The target is a CULT domain-containing protein from Desulfonatronovibrio.

Target sequence: MFKTDPSSGSAAESATKNKNQEFTPEDYLICKACSTIITSESLAASINDSHRHVFVNPHGLVFEVRCFSKAMNISGLGPVTSEFSWFPGYSWQAVICAVCDTHLGWSYQSADNEVFFGFISDRLIARSKN

Starting nanobody, numbered sequentially along the chain: QVQLVESGGGLVQAGDSLRLSCAASGRTFSISVMAWFRQAPGKEREFVAAINLRDGNTYYADSVRGRFTISKDNAKNTVNLRMNSLKSEDTAIYYCAAVEGPGSSSSDLAPGRIYWGQGTQVTVSS

This is the structural model for those sequences.
């Protein structure tokens, strides 16, 4: 159950505005192979009470998966199906980088049109500038 | 329906060895991978080791490589984890996992349903 913060004021709105606009370059996560912008740290989501999950697939491949609410510059690969989903209640589709075709993870969608993305942690890197 | 029973946990000293076993029963014909995960108090569950039952390939987390060995023993649907040179940071509940997925033609990108055991405690004292 989502609860609203009782504090409301210009300070809260300023923090939200500054966070999204001011941290765009440091906030972006890019495809490790080609540097295409894929998502951002500000879009991190918690699914089943965790942002990070570790899974093993039927071939023994191990994936650390980070969850995000939105993504860009990705394409779906293969069918959308609920079969063997790691997240009960969500259909999955593999997603690749739209620029270089690197497999980046999976998109997930529920019957209620909730959508999130599970990205393989070591296939994204932070876009960092000092 | 797959049931997993772990055994072999206990209290040991740093530097000791321990052997965990996991027996799978039920509808096991579609299980292609068996694995061990662990969870220490206050930490997220982490991967330890896996074995592909069809080709025998094994996989290890970096923190255990060279110290732990996963193997399939002579009994069907039983896997073992031999843990050598145990350290205090190996203290955790160890979970057996079995992975059911599509047949042999499935994509390397596909997930699989994971069945979990109840876990067995391993405690390594300094």

All structures and binding effects described here are computed predictions, and none has been tested by experiment.

## Mutant 1: I114R

I114R, in the binder's CDR3, ranks lower than the starting design, which remains the parent. Arginine packs against the target's Phe55 and Trp86, as isoleucine does, but its charge probably suits this aromatic surface less well. Elsewhere, the binder loses contacts with the target's His59, Gly60 and Phe84.

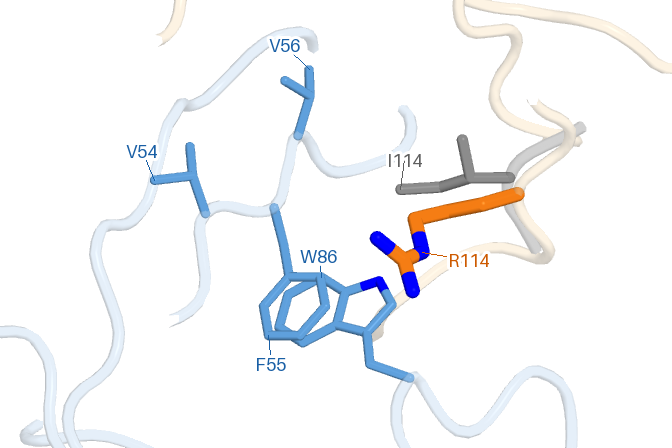
I114R beside target Phe55 and Trp86, with the old side chain gray, the new one orange and target residues blue. In every panel, a dashed line is a polar contact in that particular model; only those that persist from model to model count as bonds in the text.

## Mutant 2: V99F+P102E

V99F+P102E brings a large predicted loss. In the parent's CDR3, Val99 rests against the target's Asn57 and Pro58, and Pro102 against its Phe84. The mutant cannot be placed reliably on the target. Added bulk at 99 or the loss of the rigid proline could be responsible.

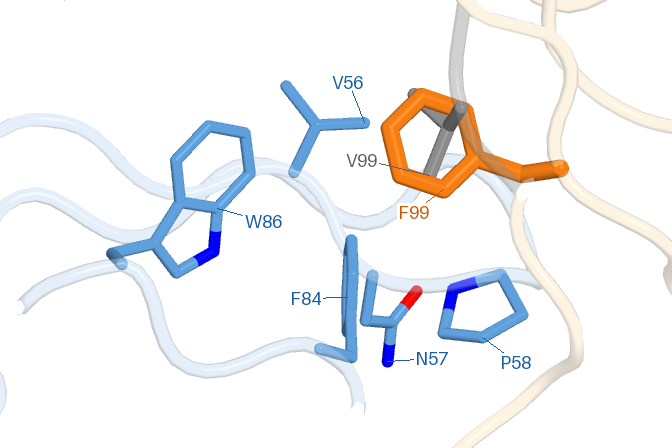
V99F near target Asn57, Pro58 and Phe84.

## Mutant 3: R113Y

R113Y ranks higher and becomes the parent. Both the old and new CDR3 side chains pack against Phe84 in a target loop. The partner is unchanged, so the benefit may lie in the quality of the fit: tyrosine offers a flat, uncharged ring to an aromatic neighbor.

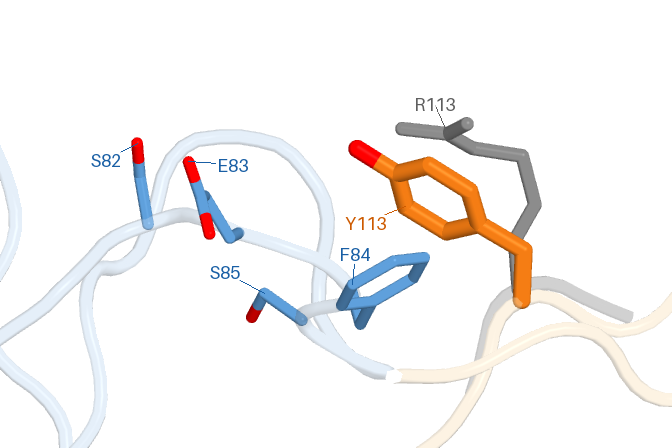
R113Y beside target residues Ser82 to Ser85, including Phe84.

## Mutant 4: P102V

With P102V, predicted affinity is much lower. The binder's Pro102 lies against target Phe84, whereas valine finds no consistent partner. New packing between binder Ser32 and target Pro58 does not compensate. Valine is also small and nonpolar, which suggests that proline's ring shape or its restraint of the CDR3 backbone matters.

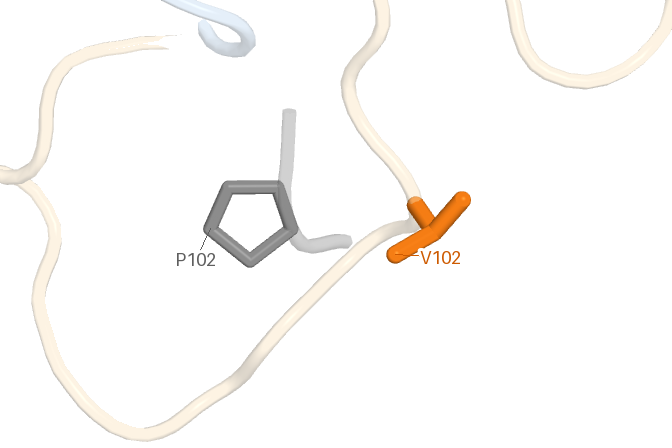
P102V, with the parent laid onto the mutant's pose and no target residue near enough to draw.

## Mutant 5: V33S

V33S, in CDR1, gives a predicted gain and is carried forward. Valine packs against the target's Pro58, His59 and Gly60; serine instead forms a hydrogen bond to the backbone of target Asn57. The binder's Ser32, Ala50 and Asn52 also gain packing on that same stretch. A smaller, polar side chain seems to let this turn of the target settle closer.

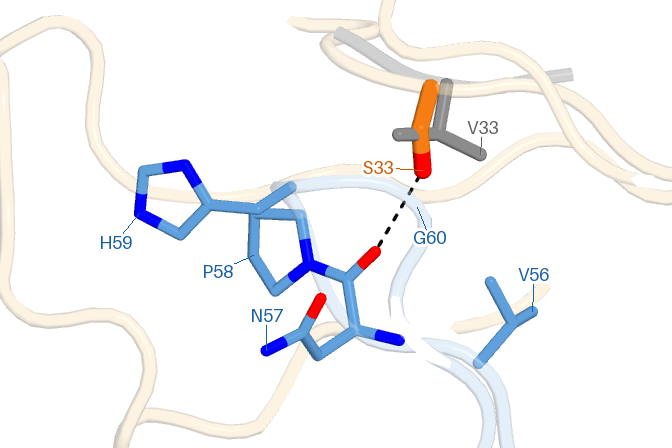
V33S beside target Asn57, Pro58, His59 and Gly60.

## Mutant 6: L109F

L109F is expected to hurt badly. The parent's Leu109, in CDR3, packs against target His103 while its backbone hydrogen-bonds to target Trp106. With phenylalanine, the model finds no dependable binding position. A broad, rigid ring may not fit where the branched leucine does.

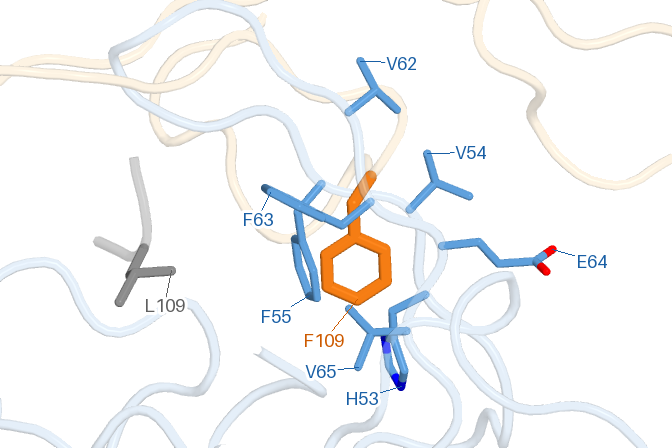
L109F laid onto the parent's pose, near target Phe55, Phe63 and Val65.

## Mutant 7: P111N

P111N ranks far lower. The binder's Pro111 nestles among the target's Phe84, Trp86 and Trp92, and a proline ring is well suited to packing against aromatic faces. Asparagine brings a polar amide and a freer backbone, either of which could explain why the mutant's placement is uncertain.

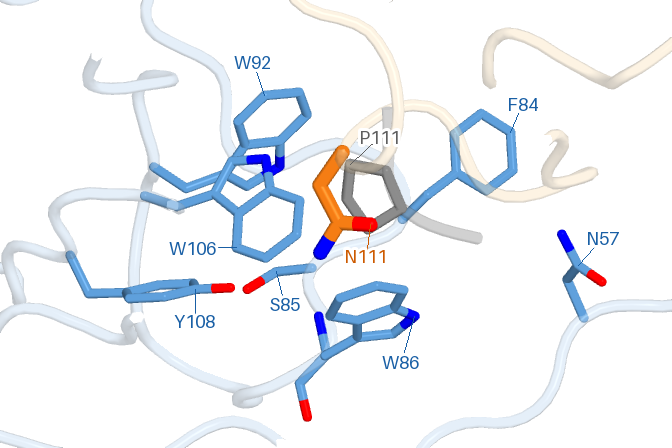
P111N near target Phe84, Trp86 and Trp92.

## Mutant 8: G112L

For G112L, the predicted loss is large. The backbone of binder Gly112 hydrogen-bonds to target Trp86, and the leucine mutant yields no trustworthy complex. Glycine permits close approach and unusual backbone angles, and this part of CDR3 may need one or both.

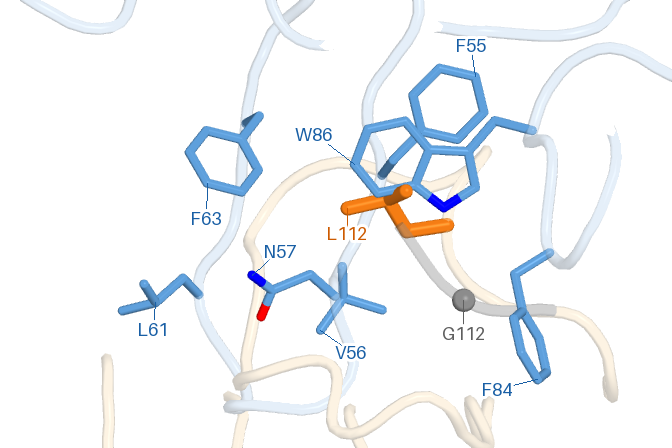
G112L laid onto the parent's pose, near target Phe55, Asn57 and Trp86.

## Mutant 9: S32G+I114M

S32G+I114M raises predicted affinity, and both edits pass into the new parent. In CDR1, Ser32 packs against target Pro58 and hydrogen-bonds to its backbone; glycine only grazes it, while binder Ser33 gains packing there. In CDR3, methionine keeps isoleucine's contact with target Phe55 and also reaches Val56, as the binder's framework Phe47 now does too.

A flexible, uncharged side chain plausibly suits this nonpolar strand better than the arginine of mutant 1. Neither edit is tested alone, however, so the gain belongs to the pair.

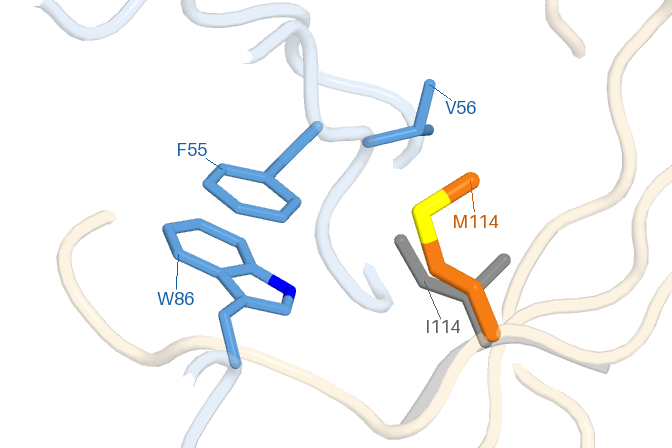
I114M beside target Phe55, Val56 and Trp86.

## Mutant 10: N52I

N52I, in CDR2, ranks well below the parent. Asparagine packs against target His59 and hydrogen-bonds to its backbone. Isoleucine touches both His59 and Gly60, but its side chain cannot form that bond. Binder Ala50 and Tyr59 also lose packing on target Gly60 and Leu61, respectively. Nonpolar contact appears to be a poor substitute for the amide here.

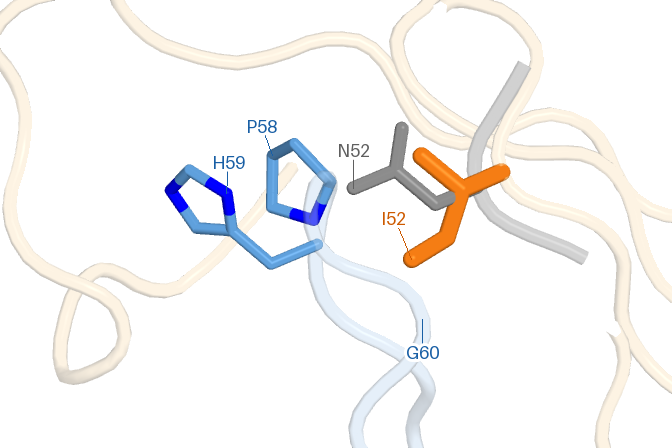
N52I beside target Pro58, His59 and Gly60.

## Mutant 11: L109H

L109H sharply lowers predicted affinity. The binder's Leu109 meets target His103 and Trp106, but histidine, like phenylalanine before it, leaves the complex poorly defined. Since a polar ring and a nonpolar ring fare alike, the position probably depends on leucine's shape.

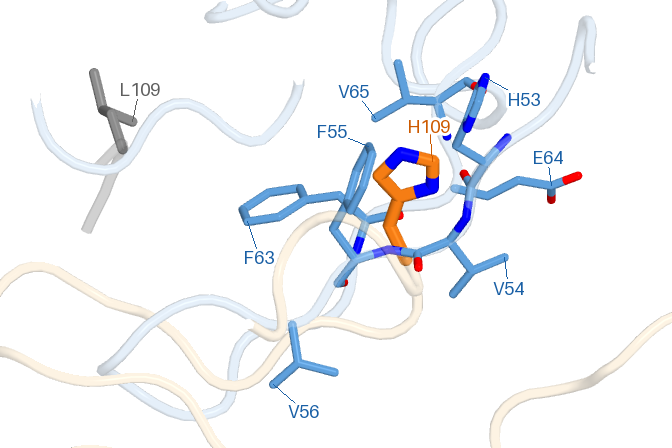
L109H laid onto the parent's pose, near target Phe55, Phe63 and Val65.

## Mutant 12: S107N+G112L

S107N+G112L ranks far lower, with no reliable arrangement of the two chains. In the parent's CDR3, Ser107 only brushes target His59, while Gly112 makes its backbone hydrogen bond to target Trp86. G112L causes a large predicted loss by itself in mutant 8, so this result says little about asparagine at 107.

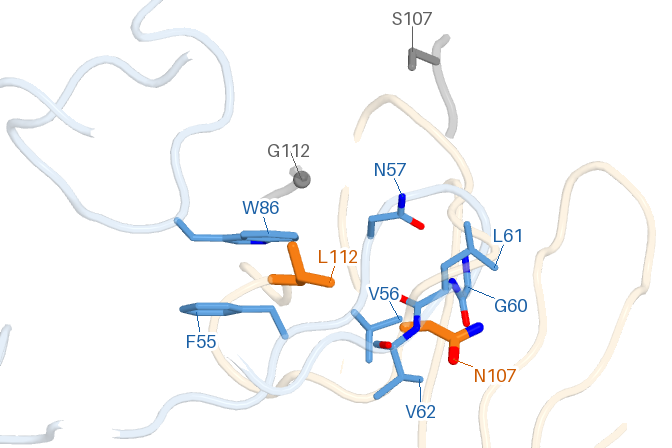
S107N+G112L laid onto the parent's pose, near target Asn57, Leu61 and Trp86.

## Mutant 13: E100V+G101L

E100V+G101L is expected to hurt considerably. In CDR3, Glu100 packs against target Phe84, which valine scarcely reaches. Leucine turns Gly101's glancing contact with target Pro58 into packing, and the binder gains contacts with target Val54, Val56 and Val62.

However, binder Ala50 leaves target Gly60, and hydrogen bonds disappear between binder Ala110 and target Asn57, and between binder Tyr113 and the backbone of target Phe84. The added packing seems to come at the cost of CDR3's seating, though the two edits cannot be separated.

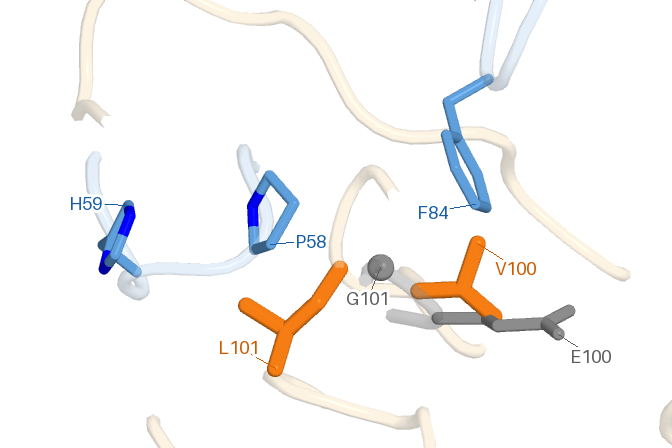
E100V+G101L near target Pro58, His59 and Phe84.

## Mutant 14: Y59N+G101M

Y59N+G101M produces a large predicted loss. The CDR2 tyrosine lies against target Gly60 and Leu61, whereas asparagine contacts Val62. Methionine at 101 and binder Pro102 both pack on target Pro58, but binder Pro111 loses target Phe84, and the same Ala110 and Tyr113 hydrogen bonds vanish as in mutant 13.

Both mutants replace Gly101, hinting that a large side chain there displaces CDR3. Each also carries another edit, so this remains an inference.

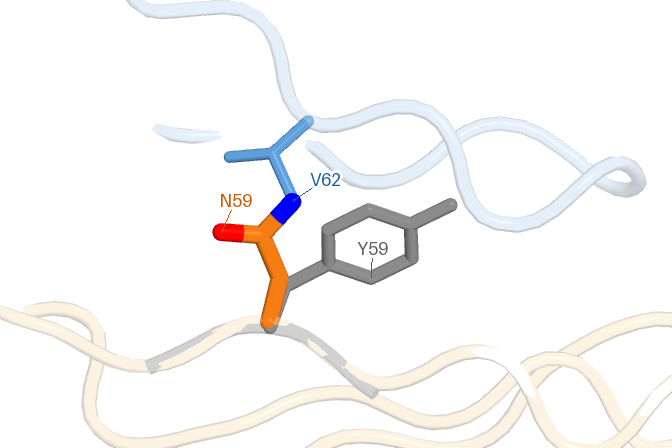
Y59N near target Val62, with the parent laid onto the mutant's pose.

## Mutant 15: P102I

P102I ranks lower. Isoleucine gives up proline's packing on target Phe84 and makes only faint contact with target Pro58. Binder Tyr113 also loses its hydrogen bond to the Phe84 backbone. Together with P102V, this suggests that nonpolar character alone cannot replace a proline that shapes the loop.

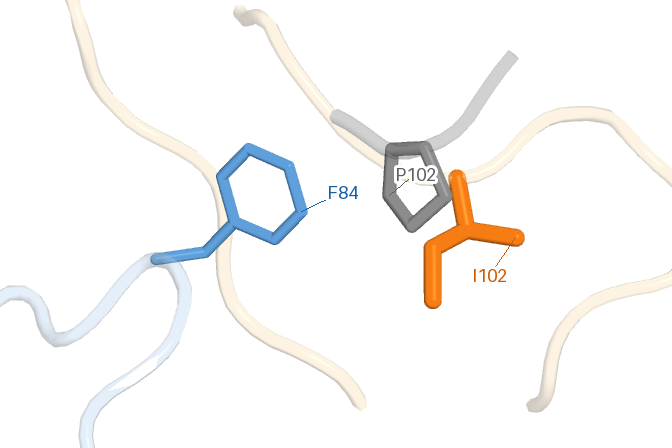
P102I near target Phe84.

## Mutant 16: N52D+V99T

With N52D+V99T, predicted affinity is far lower and the binding position is unresolved. Aspartate lacks the hydrogen-bond donor that binder Asn52 can offer the target's His59 backbone. Threonine introduces a hydroxyl where binder Val99 packs against target Val56, Asn57 and Pro58. Both edits roughly preserve size while changing chemistry, and either could account for the loss.

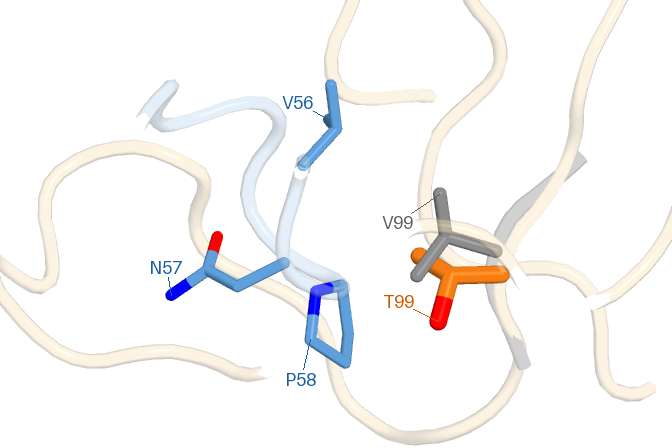
V99T laid onto the parent's pose, near target Val56, Asn57 and Pro58.

## The resulting design

The best design is mutant 9, which carries S32G+V33S+R113Y+I114M. It ranks far higher than the starting nanobody, and its interface is modeled with confidence.

Final sequence: QVQLVESGGGLVQAGDSLRLSCAASGRTFSIGSMAWFRQAPGKEREFVAAINLRDGNTYYADSVRGRFTISKDNAKNTVNLRMNSLKSEDTAIYYCAAVEGPGSSSSDLAPGYMYWGQGTQVTVSS

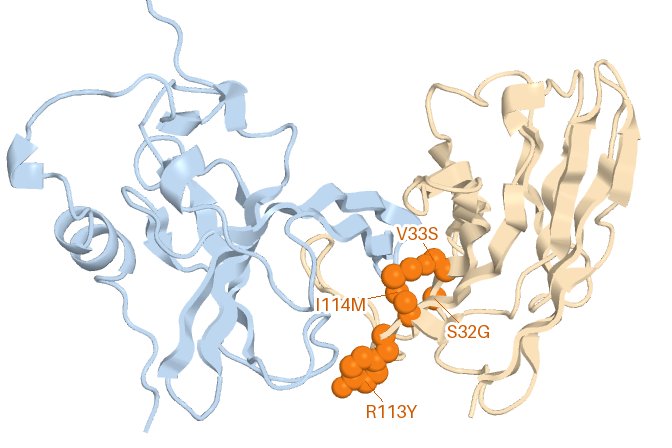
The final complex, with the target pale blue, the binder pale orange and side chains that differ from the start shown as orange spheres.

## What the target asks of a binder

Around the target's Asn57 to Gly60, the predictions favor compact hydrogen-bonding side chains: serine at binder position 33 and asparagine at 52. Binder Ser106 and the backbones of Asp108 and Ala110 add hydrogen bonds to this turn. The flanking target strands take nonpolar packing from binder Phe37, Phe47, Tyr59, Val99 and Met114, although methionine's advantage is seen only alongside Gly32.

At the target's aromatic cluster of Phe84, Trp86 and Trp92, the predictions favor rings: proline at binder positions 102 and 111, and tyrosine at 113. They also favor keeping Leu109 and Gly112, whose backbones hydrogen-bond to target Trp106 and Trp86, respectively.

The edits to avoid are those that replace these prolines, put a ring at 109, add bulk at 112, place arginine at 114 or remove the amide at 52. Evidence from paired edits also argues, less firmly, against altering Val99 or enlarging Gly101. In these models, extra nonpolar contact does not pay when it costs the hydrogen bonds that seat the binder's loops.